A glutamate ringed by antibody arginines marks this site on the target, a DUF2642 domain-containing protein from Bacillus. It lies on a strand, with acidic loops and a patch of tyrosines and aliphatic side chains nearby. The binder is an antibody Fv. Every structure and outcome here is a computer prediction, and none has been measured.

Target: MEKNYEPRPLTELGDLIGQAILIVCEHGAFEGGLKDISREDIHIEVGEGQVIAVDRSVLDEDLTELYVVEV

Starting design: VH: EVQLVQSGAEVKKPGSSVKVSCKASGGIFDDSSVSWVRQAPGQGLEWMGGILLDVGIPNYAQKFQGRVTITADESTSTAYMELSSLRSEDTAVYYCARSPKENRRLLDSWGQGTLVTVSS VL: NFMLTQPHSVSESPGKTVTISCTRSSGSVERSSYYWYQQRPGSAPTTVIYRNSNRPSGVPDRFSGSIDSSSNSASLTISGLKTEDEADYYCQSRDSSLRAFVFGGGTKLTVL

Co-folded model of the target and the binder:
Amino acid sequence: MEKNYEPRPLTELGDLIGQAILIVCEHGAFEGGLKDISREDIHIEVGEGQVIAVDRSVLDEDLTELYVVEV
Amino acid sequence: EVQLVQSGAEVKKPGSSVKVSCKASGGIFDDSSVSWVRQAPGQGLEWMGGILLDVGIPNYAQKFQGRVTITADESTSTAYMELSSLRSEDTAVYYCARSPKENRRLLDSWGQGTLVTVSS
Amino acid sequence: NFMLTQPHSVSESPGKTVTISCTRSSGSVERSSYYWYQQRPGSAPTTVIYRNSNRPSGVPDRFSGSIDSSSNSASLTISGLKTEDEADYYCQSRDSSLRAFVFGGGTKLTVL
């Protein structure tokens, strides 16, 4: 029962709402359900009922990795 | 300051495998990444792949896909690179290099290199 | 995907200035960041420039880096050349579509 991480271009982020993702950027690695994308933030459910906001301004195409998480 | 110490030189026969280790001393590398870069005698630097240490996800150069396996053991602060089905053209110095989490494209610390010689 | 092309060798006299080019074969040079490494014989590479133009602590300010969109290249410039600058120099970037690091072929700098 291993997770599989499938890399995706950051430009596809909007297509992944409702899916489990992993974002790796200069502030760390954030894994969870992609809940919402606003102008300023993306919202990731990292635990039951726990949603974090990741500032979109830190999501640099050059420095950011995006994965879809498959079980 | 992170220092990277690699395992010693190896002589291998064609068709065999080699596993090179890269131990971080003087620091933790949980939030960084490690790349493996090789250099054949008299030649340039060639990226083989790397691993995101905070999540354990490897990534491989297309040329080495299927022959290289990159892993890490957080408990010992050690990364590994295993190259299989060795050929004479795999003779090279193999380096590990660390990238900080703030810039995973920068190789800011390098190991001393491990010479792997493939000959019959 | 793209390649980075460097001259095989350059030479210049002590006290003078040399520029080493790193030309991107496809796509705009502005789409990624460029890194420069110095490698002396028998030693591992060390960083002299990161993110195009920044110097790590301990690297003299006579080392500088730049990007030129018109020639689609990154450049390393070393002014006030010293004999200790004699080394191989590599540029590096990342191909985001392949998720792969790309190194230039390297340039041997001789200080005569």

Numbering runs sequentially along each chain. Binder residues are marked VH or VL, and unmarked residues belong to the target. At the start, that glutamate, E65, forms salt bridges with VH R105, VL R94 and VL R99, while CDR-H2 covers Y5, L22 and Y67. Each candidate is made from the best design so far and compared with it.

What does VH I57V/K101D do to binding?

Result: Predicted affinity decreases. VH I57 in CDR-H2 rests against Y5 and Y67, and VH K101 in CDR-H3 grazes C25 and E26. The candidate has no reliable pose. Valine may cover the tyrosines less well, or aspartate may repel E26, but the two effects cannot be separated.

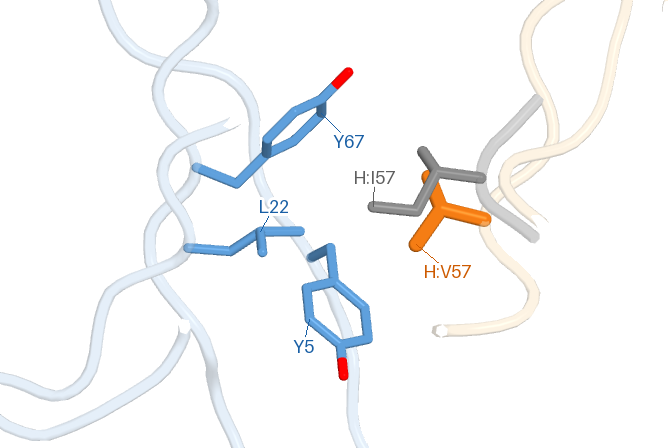
VH I57V is shown with the old side chain gray, the new one orange, and target Y5, L22 and Y67 blue. The close-ups each come from a single predicted structure, whose polar contacts are dashed; some don't hold up in repeat predictions, and the text doesn't count them.

How does VH D54F, in CDR-H2, fare?

Result: The swap is expected to reduce affinity. The aspartate only brushes G28 and A29, and the phenylalanine candidate cannot be placed with confidence. These sparse contacts do not explain the loss.

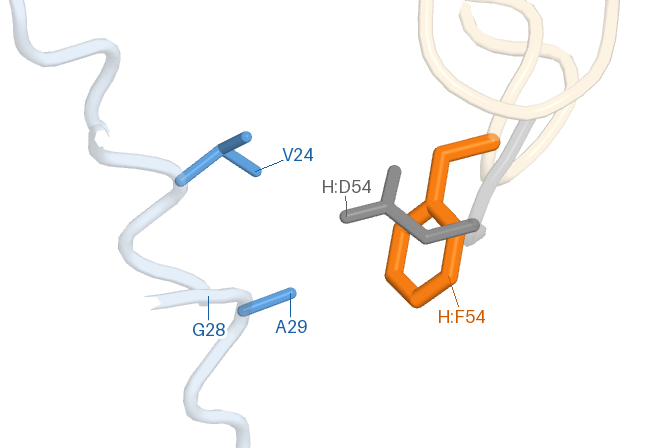
VH D54F appears near target V24, G28 and A29.

What follows from VL S96D, in CDR-L3?

Result: Predicted affinity drops. The serine has no consistent target contact, and the candidate yields no dependable structure. One inference is that added negative charge is unwelcome near such an acidic surface.

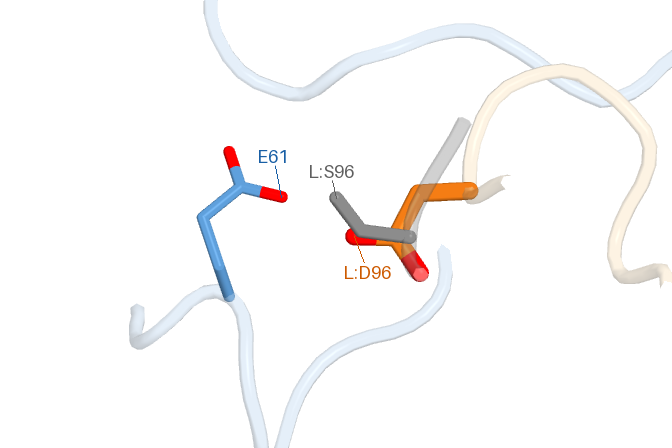
VL S96D is drawn with target E61.

What happens with VH K101V/VL S33V?

Result: This pair is expected to reduce affinity, so the starting design stays. Valine cannot make the hydrogen bond that VL S33, in CDR-L1, gives to D62, and losing VH K101 removes a positive charge near E26. Either could matter, and the new pose is too uncertain to say more.

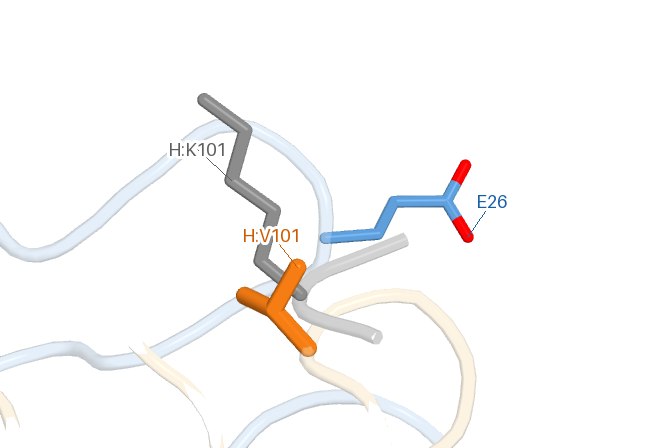
VH K101V appears beside target E26.

How does VH P58T/R105Y compare?

Result: Predicted affinity increases, and both swaps carry forward. In CDR-H3, VH R105 paired with E65, touched L63 and bonded to the D62 backbone. The tyrosine instead lies against C25 and E26 in a shifted pose. VH R104 gains a backbone-to-backbone hydrogen bond with E26, VH N59 bonds to Y67, and VH V55 moves from L22 to Y5. Meanwhile VH L52 leaves Y67 and VL S33 releases D62. The ring may suit this new seating, although VH position 58, without a steady contact before or after, could act through the shape of CDR-H2.

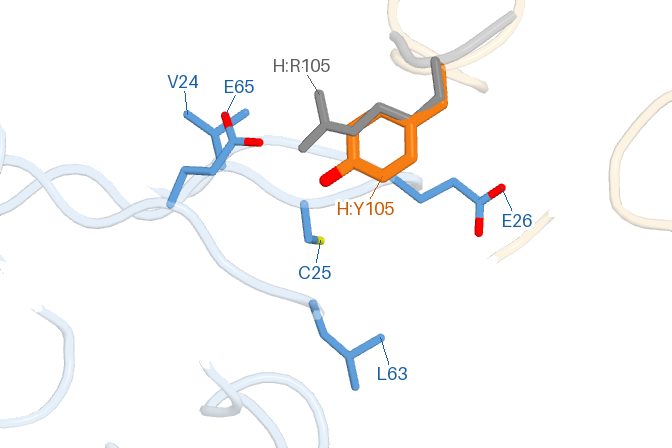
VH R105Y is shown near target C25, E26, L63 and E65, with the old binder laid onto the new pose.

What is the effect of VH E102D/Y105Q, both in CDR-H3?

Result: Predicted affinity decreases sharply, and no trustworthy pose emerges. VH E102 only skims E26 and H27, whereas VH Y105 presses on C25 and E26. Replacing that broad ring with a flexible amide is the likelier cause, though it is not tested alone.

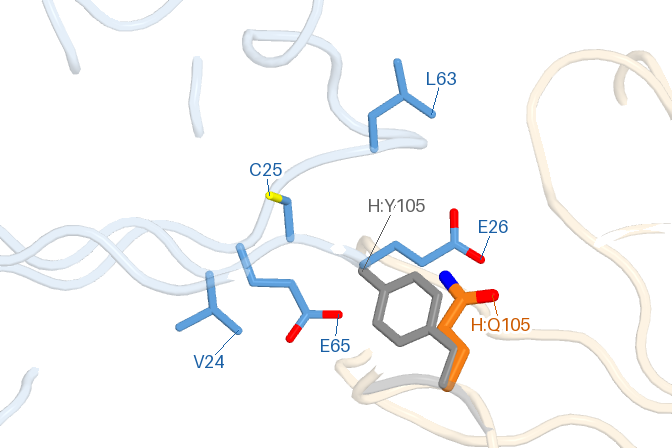
VH Y105Q is overlaid on the earlier pose near target C25, E26 and E65.

What does VL R99I, in CDR-L3, change?

Result: It is expected to reduce affinity greatly. The arginine lies along P7, E65 and Y67 and hydrogen-bonds to Y67 and the backbones of R8 and L66. An isoleucine side chain has neither that reach nor any donor groups, which probably explains why the candidate finds no convincing placement.

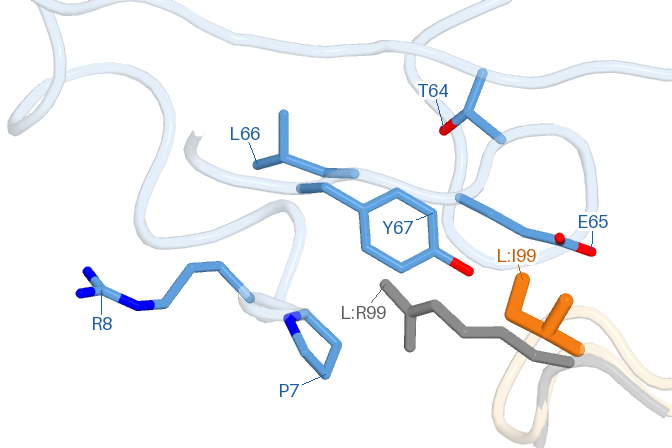
VL R99I is overlaid on the earlier pose near target P7, R8, E65, L66 and Y67.

How does binding respond to VH V55Y, in CDR-H2?

Result: The swap is expected to enhance affinity and is kept. Valine reaches only Y5, while tyrosine retains that contact and extends over L22, A29 and E31. The gain belongs to this single swap, plausibly because the ring covers more of the strand surface.

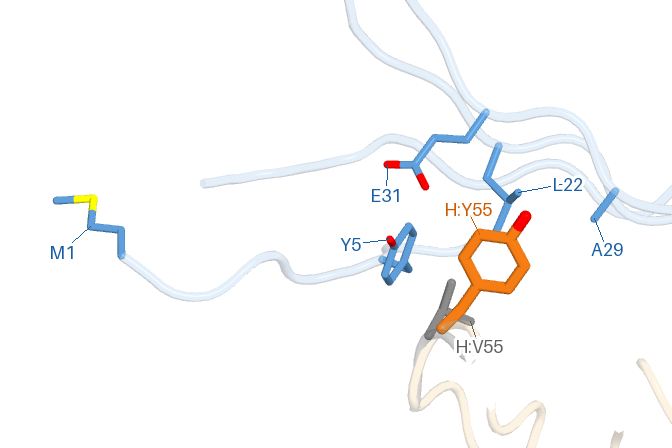
VH V55Y appears among target Y5, L22, A29 and E31.

What comes of VH E102S/Y105W?

Result: Predicted affinity rises, making this the best design so far. Tryptophan keeps the contacts with C25 and E26 and adds E65, though the tyrosine's hydrogen bond to the L63 backbone is absent. Serine, like the glutamate it replaces, hardly reaches E26 and H27. VL R31 settles against D62 as VL S96 loses its bond to that residue's backbone. The larger ring and the removal of a negative charge may both help.

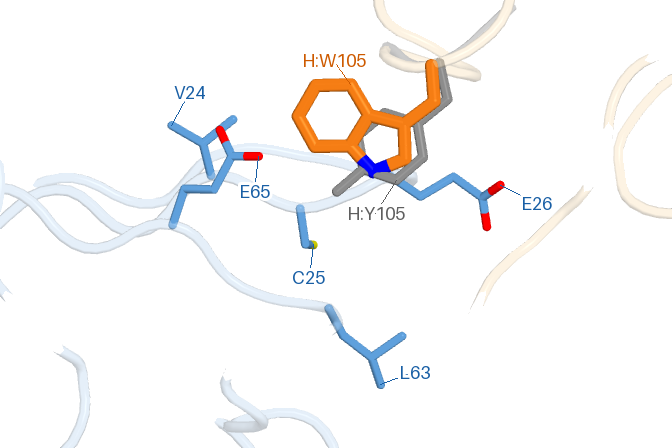
VH Y105W is drawn with target V24, C25, E26, L63 and E65.

How does VH I57F/R104I perform?

Result: Predicted affinity decreases despite added contacts. Phenylalanine reaches L22 as well as Y5 and Y67. Isoleucine preserves the arginine's G28 contact and backbone bond to E26, and also leans on C25 and E26. VH Y55 leaves Y5 and bonds to the A29 backbone, while VL R51 trades H27 for a salt bridge with E26. The contacts offer no clear cause.

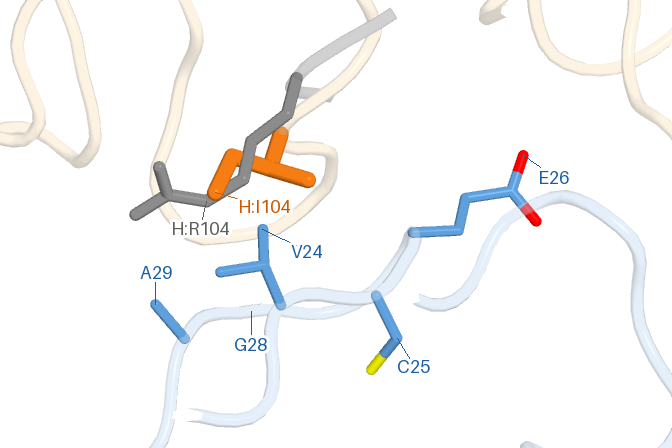
VH R104I appears near target C25, E26 and G28.

What happens with VH Y55F/S102H?

Result: The candidate is expected to reduce affinity. Without the hydroxyl, VH F55 holds Y5, L22 and A29 but loses E31. Histidine lightly meets E26 and L63. The binder shifts, so VH W105 leaves C25 and E26, and VH R104 exchanges its E26 backbone bond for a salt bridge with E65. New links from VL S33 to D62 and VL R51 to D60 apparently do not compensate. Either swap could drive the move.

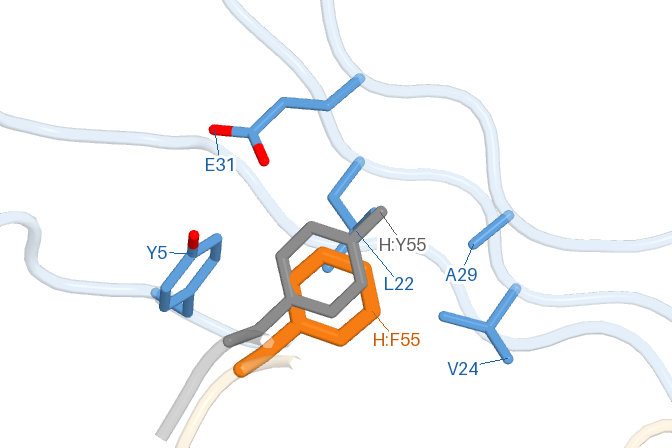
VH Y55F is shown with target Y5, L22, A29 and E31.

What does VL R31K/S96Y do?

Result: Predicted affinity falls. In CDR-L1, VL R31 forms salt bridges with D60 and D62, but lysine merely grazes E61, D62 and L63. VL S96 touched D62 and hydrogen-bonded to E65, whereas tyrosine lies on L63, T64 and E65 without that bond. The lost polar contacts may outweigh the added bulk, with lysine a poor substitute for arginine's broad charged group.

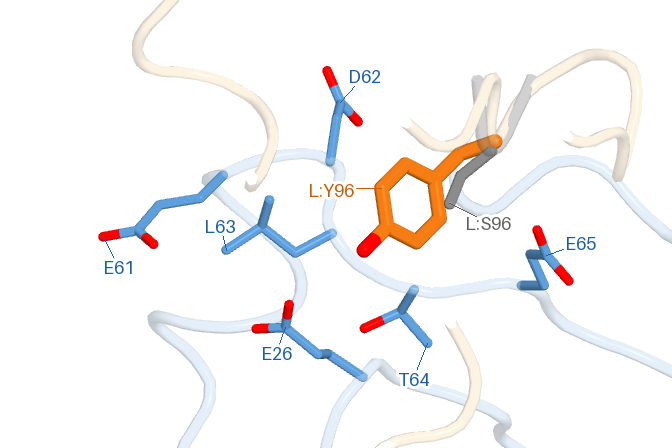
VL S96Y appears beside target D62, L63, T64 and E65.

How does VH L52I, in CDR-H2, compare?

Result: Predicted affinity decreases steeply. Leucine sits on V24, while isoleucine makes only glancing contact with E65 and Y67 in an altered pose. VH R104 loses its backbone bond to E26, and VH W105 comes away from C25 and E26. Contacts form instead between VH N103 and L63, VL S33 and D62, and VL R51 and D60. Branching closer to the backbone may spoil the fit at V24 and so unseat CDR-H3.

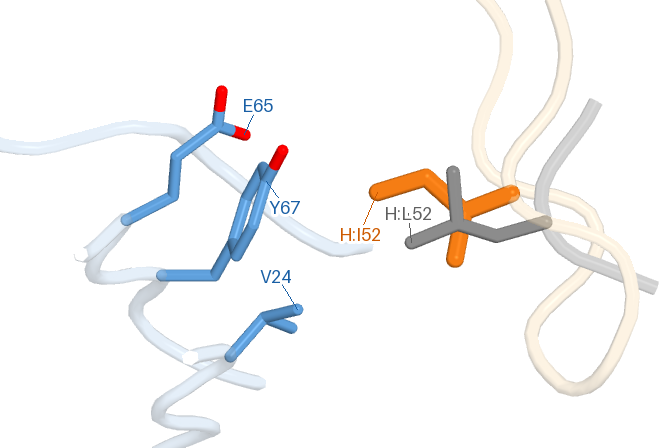
VH L52I is drawn with target V24, E65 and Y67.

What follows from VH N59S/S102I?

Result: The pair is expected to reduce affinity substantially. Serine loses the light contact that VH N59 makes with Y67, and isoleucine remains as marginal to E26 and H27 as VH S102 was. VL R51 gains a salt bridge with E26. These small changes do not account for so large a loss.

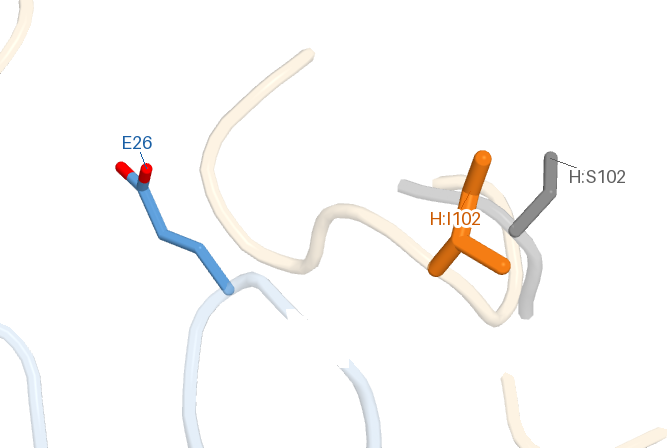
VH S102I is shown near target E26.

What is the effect of VH R104Y, in CDR-H3?

Result: Predicted affinity increases, and the swap is retained. The backbone bond to E26 and the G28 contact persist, while the ring adds V24 and A29. VH W105 now touches L63 and bonds to its backbone. VL R31 replaces its D60 salt bridge with a bond to that residue's backbone, and VL R51 leaves H27. A flat ring seems to suit the surface left open by small glycine and alanine residues.

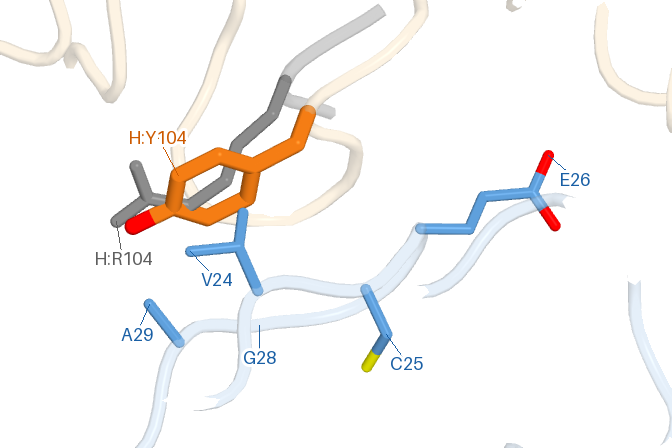
VH R104Y appears with target V24, E26, G28 and A29.

How does VH S102D/VL R94Y fare?

Result: It is expected to reduce affinity. In CDR-L3, tyrosine touches and hydrogen-bonds to E65 but cannot reproduce the arginine's salt bridge. Aspartate, like serine, only skirts E26 and H27. VL R24 and VL S96 gain links to D62, but VH N59 loses its bond to Y67, VL S96 its bond to E65, and VL R31 its packing against D60. Both swaps make the binder more negative, which may be costly against this acidic site.

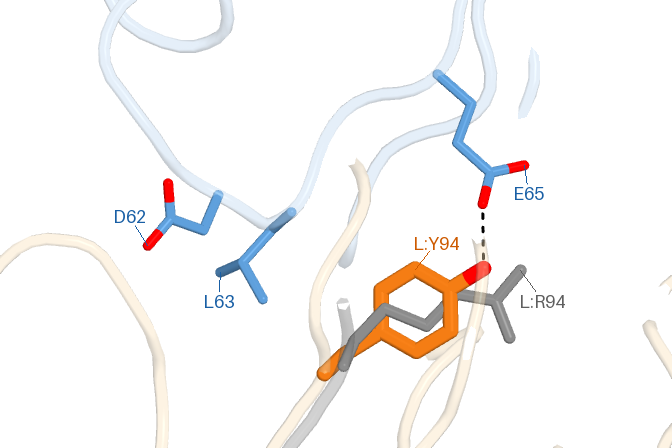
VL R94Y is drawn with target D62, L63 and E65.

The best design overall carries VH V55Y/P58T/E102S/R104Y/R105W with VL unchanged, and its predicted affinity is far higher than that of the starting design.

Final design: VH: EVQLVQSGAEVKKPGSSVKVSCKASGGIFDDSSVSWVRQAPGQGLEWMGGILLDYGITNYAQKFQGRVTITADESTSTAYMELSSLRSEDTAVYYCARSPKSNYWLLDSWGQGTLVTVSS VL: NFMLTQPHSVSESPGKTVTISCTRSSGSVERSSYYWYQQRPGSAPTTVIYRNSNRPSGVPDRFSGSIDSSSNSASLTISGLKTEDEADYYCQSRDSSLRAFVFGGGTKLTVL

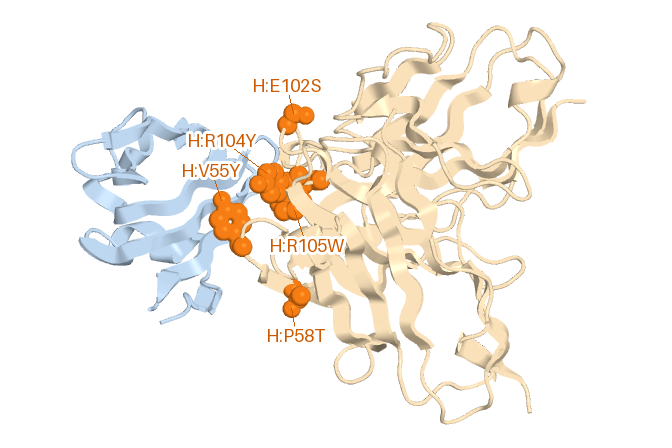
The whole final complex shows the target in pale blue, the binder in pale orange, and side chains that differ from the start as orange spheres.

For this target, the predictions favor aromatic VH side chains over the strands and polar or positive VL side chains around the acidic residues. Tyrosine at VH 55 covers Y5, L22, A29 and E31, and tyrosine at VH 104 covers V24, G28 and A29 while its backbone bonds to E26. Each is supported by a single swap. Tryptophan at VH 105 spans V24, C25, E26, L63 and E65, although its evidence comes from paired swaps.

Single swaps also support keeping leucine at VH 52 against V24 and arginine at VL 99 for its hydrogen bonds around Y67. With less certainty, the predictions favor arginines at VL 31 and VL 94 facing D62 and E65, serine at VL 96, and isoleucine at VH 57 and asparagine at VH 59 beside Y67. They argue against adding negative charge near the site, pulling CDR-H3 away from C25 and E26, and assuming that a similar side chain or an extra contact will preserve the fit.